# Mutation trials on a nanobody against a Veillonella protein

The target is a putative Se/S carrier protein-like domain-containing protein from Veillonella.

Target sequence: MVGGEALENKKLLVVFTSYYFGDKADKLLTELEVPHQLMATPPELYDMCGLSVQIDPSIVEQVQTILKEHKISTSGLFWYEKGELAVPYKD

Starting nanobody, numbered sequentially rather than by an antibody scheme: EVQLVESGGGLVQPGGSLRLSCAASGFRILVYIMSWVRQAPGKGLEWIGRISASGSTKYNPSLKSLVTISRDNSKNTLYLQMNSLRAEDTATYYCARRLLGFPFLPPDRLDGFDYWGQGTTVTVSS

Structure prediction before any mutation:
């Protein structure tokens, strides 16, 4: 699934189906003390009003479980590095 | 449905150690904040500490040197390790799941938890 290159500089971007879900995710992850960074959805993924969260790959499974348990709808999950095209993540 | 079942309580000598377990079912502990709380006979609830979804811990300052909270996410089980036990540590020990969406509530309020276990009793006596 993950490409064969060094991933230390790459992060994962969770894109939500709506601003509502992005905001809800940010608040929930903050309360749960799960490291993340709220950001504007990058232009190449901007099909929607855009909040996304950036997370470290090491916690991806936990974050996915949190979002599913709390019924937070996502559009996708992408490998992200500033200045590069986002690449779909596959689990 | 949602259940929390504590175990590992019993009689222990002063100075001894004990590890309590809390098996969770109906939800994943890795997506909630899980807490340990105790109640000595005839006393109110005393918050011991909690582990967040990230794995970070916080403890009651008066108990911090005596307790360690950990979890095994693959077994969906929360643990409380207690060391250097004293008579005043005699209590019923509960694990509890924190009610989310109210981050400003004090950790020891009864309405701050949406599910509780039945408790396991620890008696520290020679």
């Amino acid at each position: 699934m993950v490409g064969g290159e060094a991933l230390e500089n790459k992060k994962l971007l969770v894109v939500f189906t709506s601003y509502y879900f992005g905001d809800k995710a940010d608040k929930l992850l903050t309360e749960l003390e799960v490291p993340h960074q709220l950001m504007a959805t990058p232009p190449e993924l901007y099909d929607m009003c855009g909040l996304s969260v950036q997370i470290d790959p090491s916690i991806v499974e936990q974050v996915q479980t949190i979002l599913k348990e709390h019924k937070i709808s996502t559009s996708g999950l992408f490998w992200y590095e500033k200045g590069e095209l986002a690449v779909p993540y596959k689990d | 449905e949602v259940q929390l079942v504590e175990s590992g309580g019993g009689l222990v000598q002063p100075g001894g150690s004990l590890r309590l377990s809390c098996a969770a079912s109906g939800f994943r502990i890795l997506v909630y904040i899980m807490s340990w709380v105790r109640q000595a006979p005839g006393k109110g609830l005393e918050w011991i500490g909690r582990i967040s979804a990230s794995g970070s811990t916080k403890y009651n300052p008066s108990l911090k040197s005596l307790v360690t909270i950990s979890r095994d996410n693959s077994k969906n089980t929360l643990y409380l390790q207690m060391n250097s036990l004293r008579a005043e540590d005699t209590a019923t020990y509960y694990c509890a799941r924190r009610l989310l969406g109210f981050p400003f509530l004090p950790p020891d309020r009864l309405d701050g938890f949406d599910y509780w276990g039945q408790g396991t009793t620890v008696t520290v006596s020679s």

All structures and binding effects here are computed, and would need experiments to confirm them.

Trial 1. The binder bearing Y32N, I33L and S54T is predicted to engage the target far less tightly than the starting design, the first reference. In the reference, CDR1 residue Y32 lies against target E69 and H70, I33 touches target L32, and S54 in CDR2 hydrogen-bonds to the target E33 backbone. The variant cannot be placed reliably, and no single mutation can be blamed.

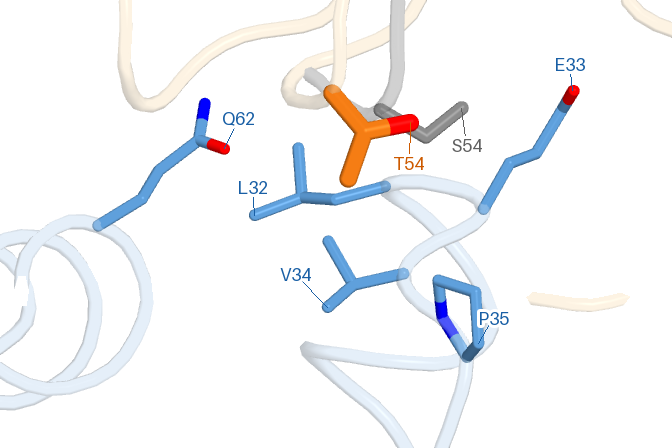
S54T near target L32, E33, V34, P35 and Q62, with the old side chain gray, the new one orange and target residues blue. Dashes in these pictures mark polar contacts in a single prediction; the description keeps to bonds found in a majority of the models.

Trial 2. The S56K, R98H, P103K variant is predicted to bind less strongly. In the reference, S56 hydrogen-bonds to target E33, while in CDR3 P103 rests on target E31 and R98 has no lasting contact. Lysines might seem suited to these glutamates, but the variant's pose is too uncertain to explain the loss.

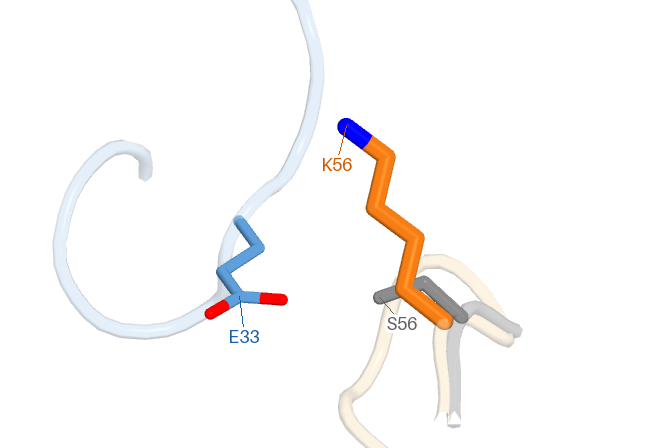
S56K beside target E33.

Trial 3. What V31T, S54I and L99K do, in the model, is boost binding. T31 keeps the valine's contacts with target T65, I66 and E69 and adds a backbone hydrogen bond to H70. I54 trades the serine's hydrogen bond for nonpolar contact with target V34 and P35, and K99 loses the leucine's faint touch on target E31. Elsewhere, binder R98 gains a salt bridge to target E33 and binder F102 a backbone bond to target E31, while binder L30 leaves target Q62. Credit cannot be divided, and all three mutations enter the new reference.

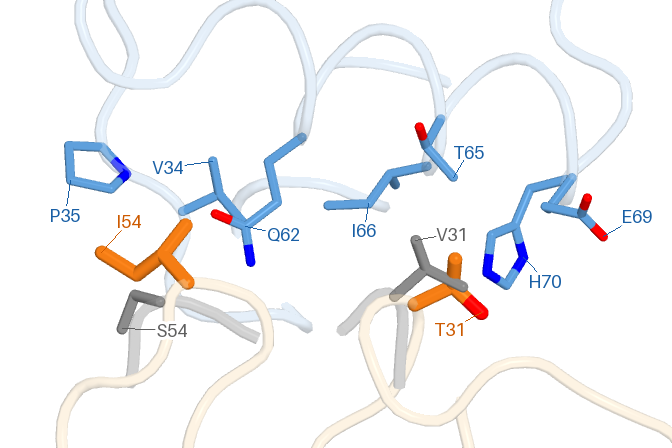
V31T and S54I with target V34, P35, T65, I66, E69 and H70.

Trial 4. The R28T, I54T and K99D substitutions greatly reduce predicted affinity. In the reference, R28 touches target E69 and I54 covers target V34 and P35. No dependable pose emerges, though removing two positive charges and adding a negative one plausibly suits this glutamate-rich site poorly.

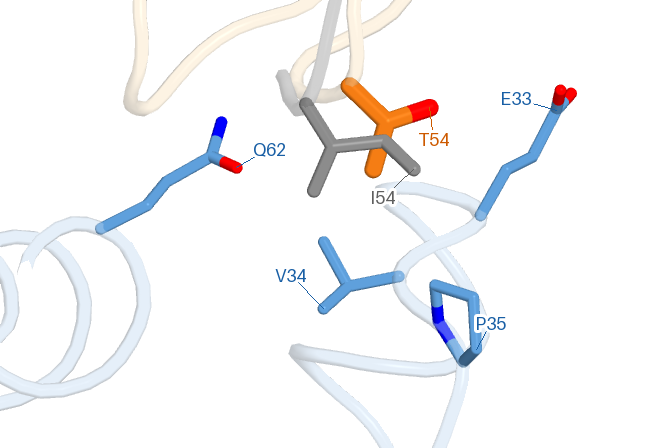
I54T near target E33, V34, P35 and Q62.

Trial 5. Carrying T31S, the binder forms a modelled interaction weaker than that of the reference. Serine keeps the backbone bond to target H70 and gains a hydrogen bond to E69, but no longer reaches T65 or I66. The polar gain apparently does not repay the lost methyl group's contact with the target helix.

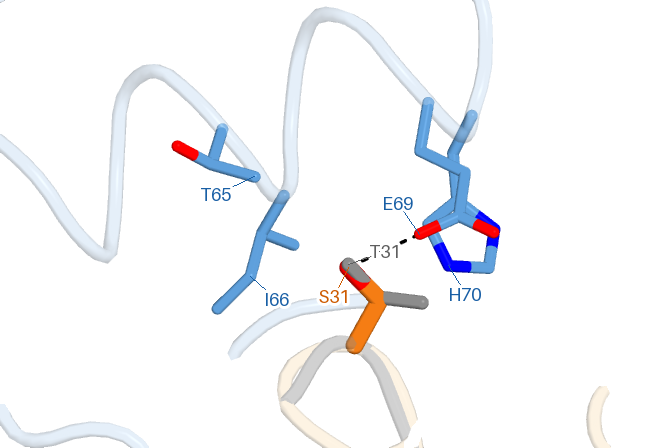
T31S against target T65, I66, E69 and H70.

Trial 6. Taken together, R50H, A53V and R98N appear in the model to disfavor binding strongly. Both arginines form salt bridges with target E33 in the reference, and A53 sits against target L32. Lost charge pairing or crowding by valine could be responsible, but there is no trustworthy pose to inspect.

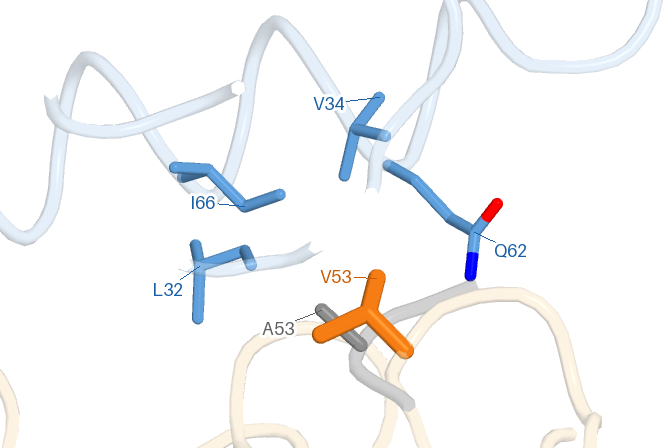
A53V among target L32, V34, Q62 and I66.

Trial 7. The binder bearing L100H is expected to engage the target far less tightly than the reference does. The CDR3 leucine nestles against L28, E31 and L32 on a target helix. The variant finds no clear placement, and a polar ring likely fits this largely nonpolar patch badly.

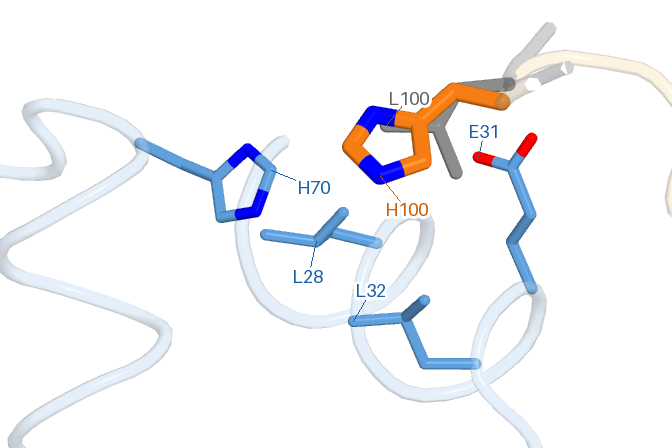
L100H near target L28, E31, L32 and H70.

Trial 8. The G101I variant is predicted to bind less strongly. Its CDR3 backbone still hydrogen-bonds to target E31, but binder L100 and P103 lose contact with that glutamate. A branched side chain may distort a loop shape that glycine allows.

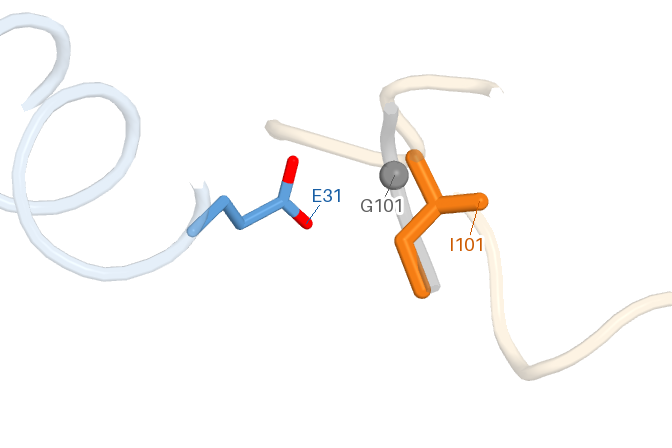
G101I beside target E31.

Trial 9. What L100P does is sharply reduce computed binding. The leucine that meets target L28, E31 and L32 is gone, and the complex is left poorly defined. Proline offers less nonpolar reach and may also constrain the CDR3 backbone unfavorably.

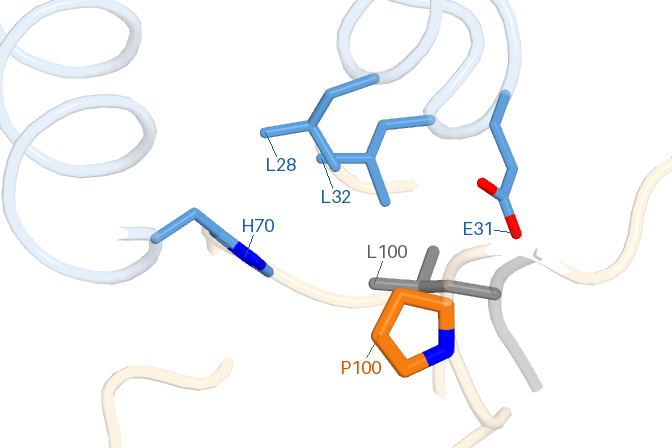
L100P near target L28, E31, L32 and H70.

Trial 10. The R50S substitution reduces predicted affinity. The CDR2 arginine forms a salt bridge with target E33, whereas the short, neutral serine makes no sustained contact. Binder K58 pairs with that glutamate instead, apparently without making up the loss.

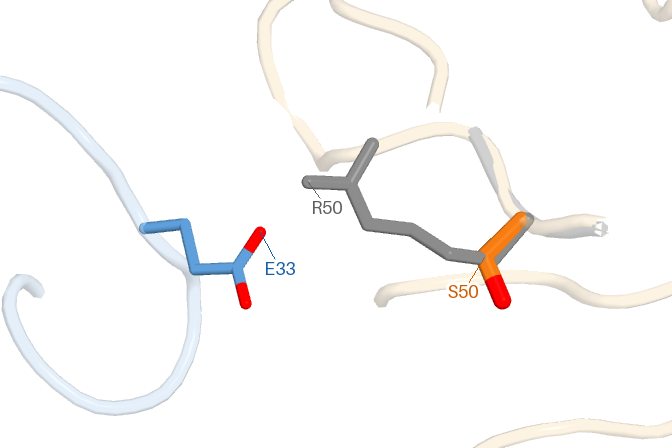
R50S beside target E33.

Trial 11. Carrying Y32L, R50H and R98I, the binder forms a predicted interaction much weaker than that of the reference. The mutations remove the tyrosine ring lying on target H70 and both arginines paired with target E33. Any of these losses could matter, and the variant's binding geometry is unresolved.

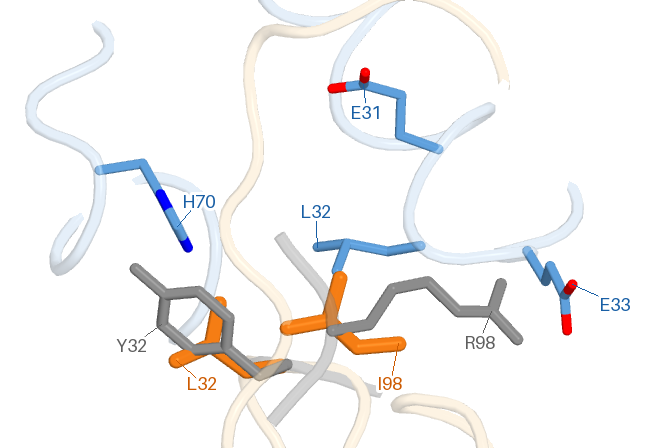
Y32L and R98I with target E31, L32, E33 and H70.

Trial 12. Taken on its own, F102Y appears roughly binding-neutral in the model. Either CDR3 residue hydrogen-bonds to target E31 through its backbone, so the added hydroxyl seems to have little to do. The reference keeps F102.

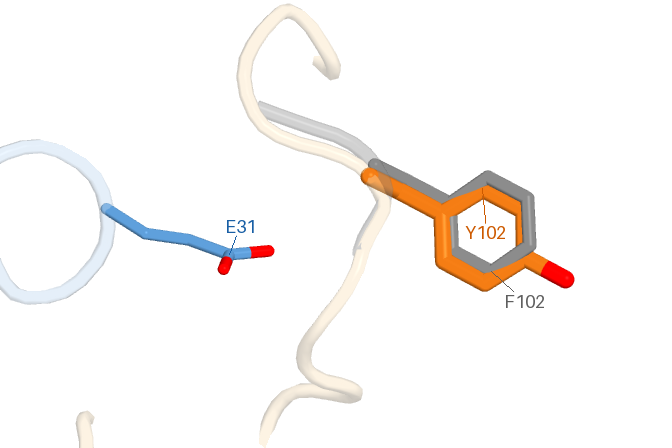
F102Y beside target E31.

Trial 13. The binder bearing T31A is predicted to engage the target more tightly than the reference does. Alanine gives up target T65 but retains I66, E69 and the backbone bond to H70. Nearby, binder R28 and L30 gain backbone bonds to target E69 and Q62 respectively, although binder R98 loses its salt bridge. A small nonpolar side chain may let CDR1 settle against the helix while keeping the I66 contact that serine loses. This variant becomes the reference.

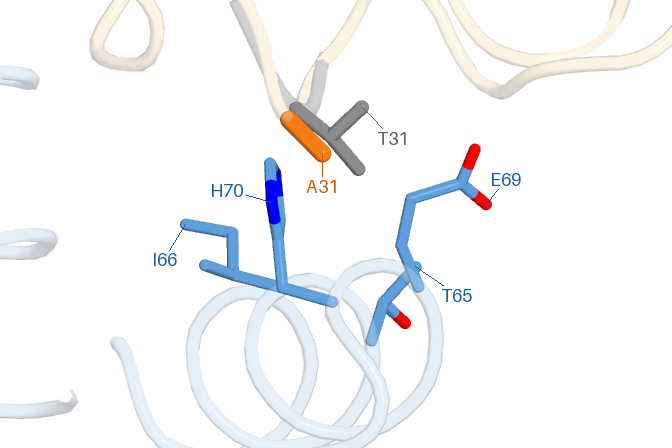
T31A against target T65, I66, E69 and H70.

Trial 14. The L30F, I54G, L100V variant is predicted to bind more strongly. F30 keeps the leucine's contacts and adds packing against target Q62. G54 gives up contact with target E33 and V34, but both it and binder A53 now bond backbone to backbone with target L32, suggesting a closer approach by CDR2. V100 touches target H70 where leucine meets E31 and L32, and binder Y32 gains a hydrogen bond to target E69. The mutations pass into the reference together, their separate effects unknown.

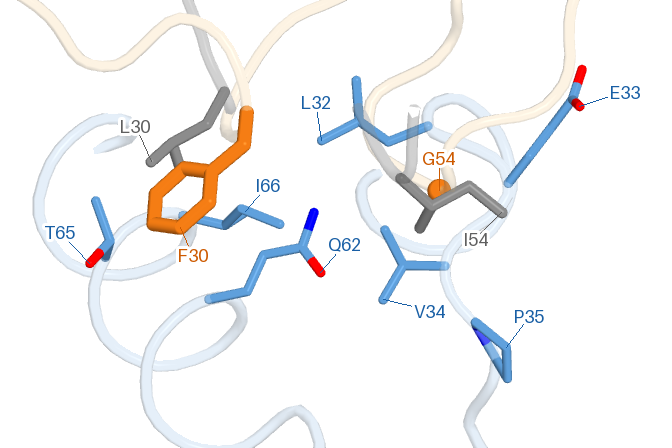
I54G and L30F with target L32, E33, V34, P35, Q62, T65 and I66.

Trial 15. What F27N, A31G and V100H do is greatly reduce modelled binding. In the reference, F27 only grazes target E69, A31 meets target I66 and V100 meets target H70. The variant has no reliable pose. Histidine at 100 echoes trial 7, but losing the alanine methyl or the phenylalanine ring may also contribute.

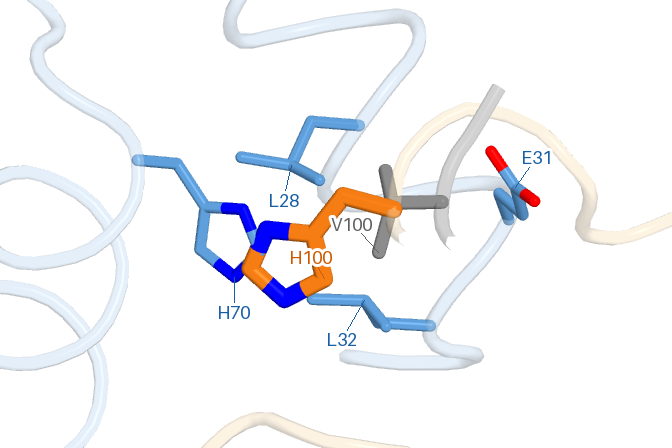
V100H, laid onto the earlier design's pose, near target L28, E31, L32 and H70.

Trial 16. The F30N, G101A and F102L substitutions sharply reduce predicted affinity. N30 preserves the backbone bond to target Q62 but loses the ring's packing against Q62 and T65. A101 still bonds to target E31, while L102 exchanges its own bond there for contact with target K27, and binder P103 comes away from E31. New CDR1 contacts with target E69 do not appear to compensate.

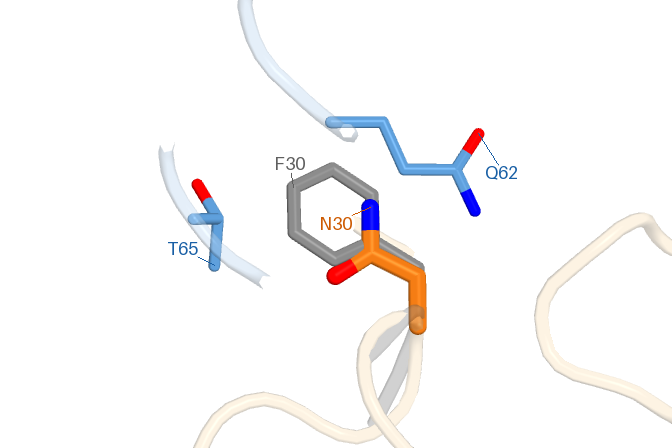
F30N beside target Q62 and T65.

Trial 17. Carrying F30L, G101A and F102L, the binder forms a computed interaction weaker than that of the reference. L30 retains the contacts with target Q62 and T65, but binder positions 101 to 103 lose their hold on target E31 as L102 turns to target K27. This variant differs from trial 16 only at position 30, so the milder loss favors leucine over asparagine there, probably for its nonpolar packing.

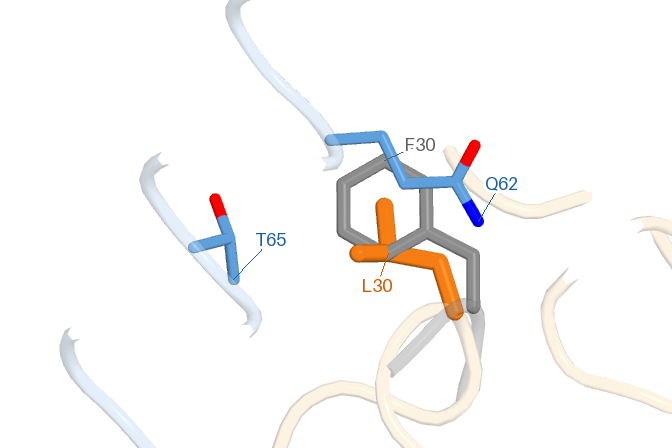
F30L beside target Q62 and T65.

Trial 18. Taken on its own, A53H appears in the model to disfavor binding heavily. Alanine tucks against target L32 while its backbone bonds to target L32 and Q62. The histidine variant cannot be positioned with confidence, plausibly because the ring is too large for this close fit.

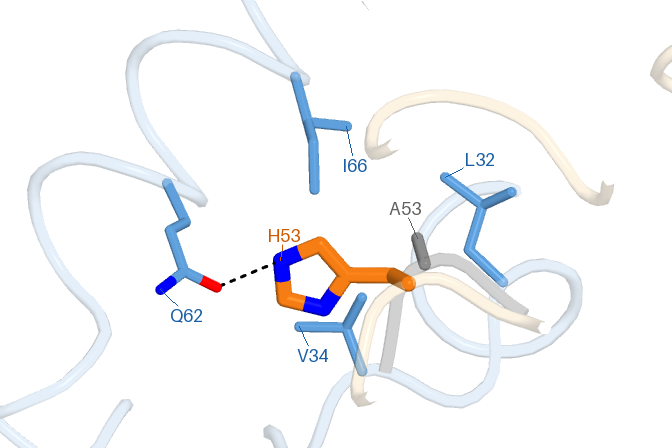
A53H among target L32, V34, Q62 and I66.

Trial 19. The binder bearing F30N, S56N and V100P is predicted to engage the target far less tightly than the reference does. N56 still hydrogen-bonds to target E33 and P100 still touches target H70, but N30 again loses the packing against target Q62 and T65. Earlier trials cast suspicion on both N30 and P100, though neither is isolated here.

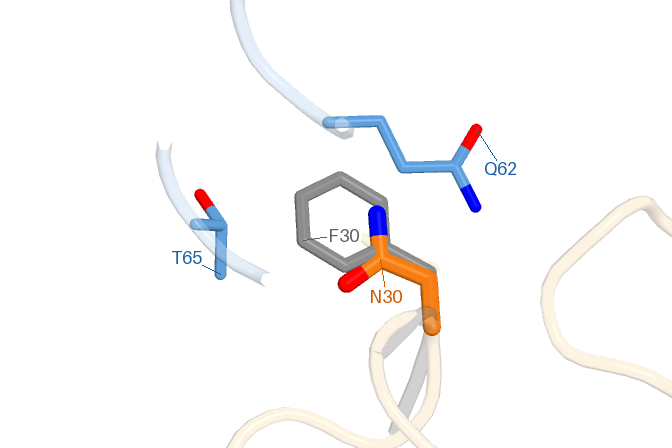
F30N beside target Q62 and T65.

The best design is the trial 14 variant, which differs from the start by L30F, V31A, S54G, L99K and L100V. It is predicted to bind far better than the start, through a confidently modelled interface.

Final sequence: EVQLVESGGGLVQPGGSLRLSCAASGFRIFAYIMSWVRQAPGKGLEWIGRISAGGSTKYNPSLKSLVTISRDNSKNTLYLQMNSLRAEDTATYYCARRKVGFPFLPPDRLDGFDYWGQGTTVTVSS

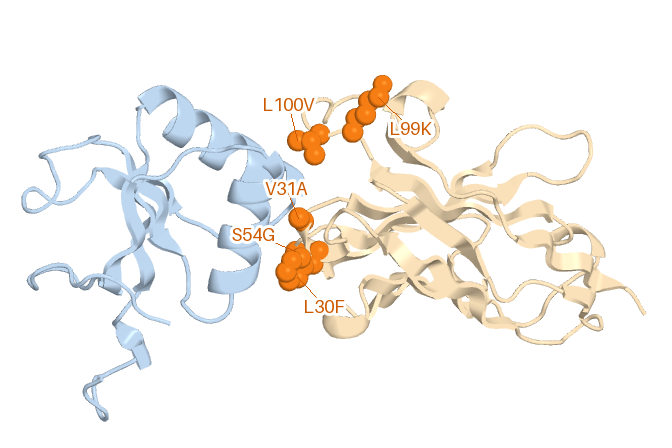
The final complex, target pale blue and binder pale orange, with side chains that differ from the start as orange spheres.

The predictions favor a binder whose loops lie close enough to the target to form backbone hydrogen bonds. Along the target helix from Q62 to H70, they favor a sizeable nonpolar residue at binder position 30 and alanine at 31, with Y32 retained. At target L32 and E33, they favor arginine at binder position 50 and a small residue at 53, accompanied in the best design by G54 and a hydrogen-bonding S56. In CDR3, they favor leucine or valine at 100 and glycine at 101, and accept phenylalanine or tyrosine at 102, with the backbone holding target E31. They argue against serine at 31, asparagine at 30, bulk at 53 or 101, histidine or proline at 100, and removing the positive charge at 50.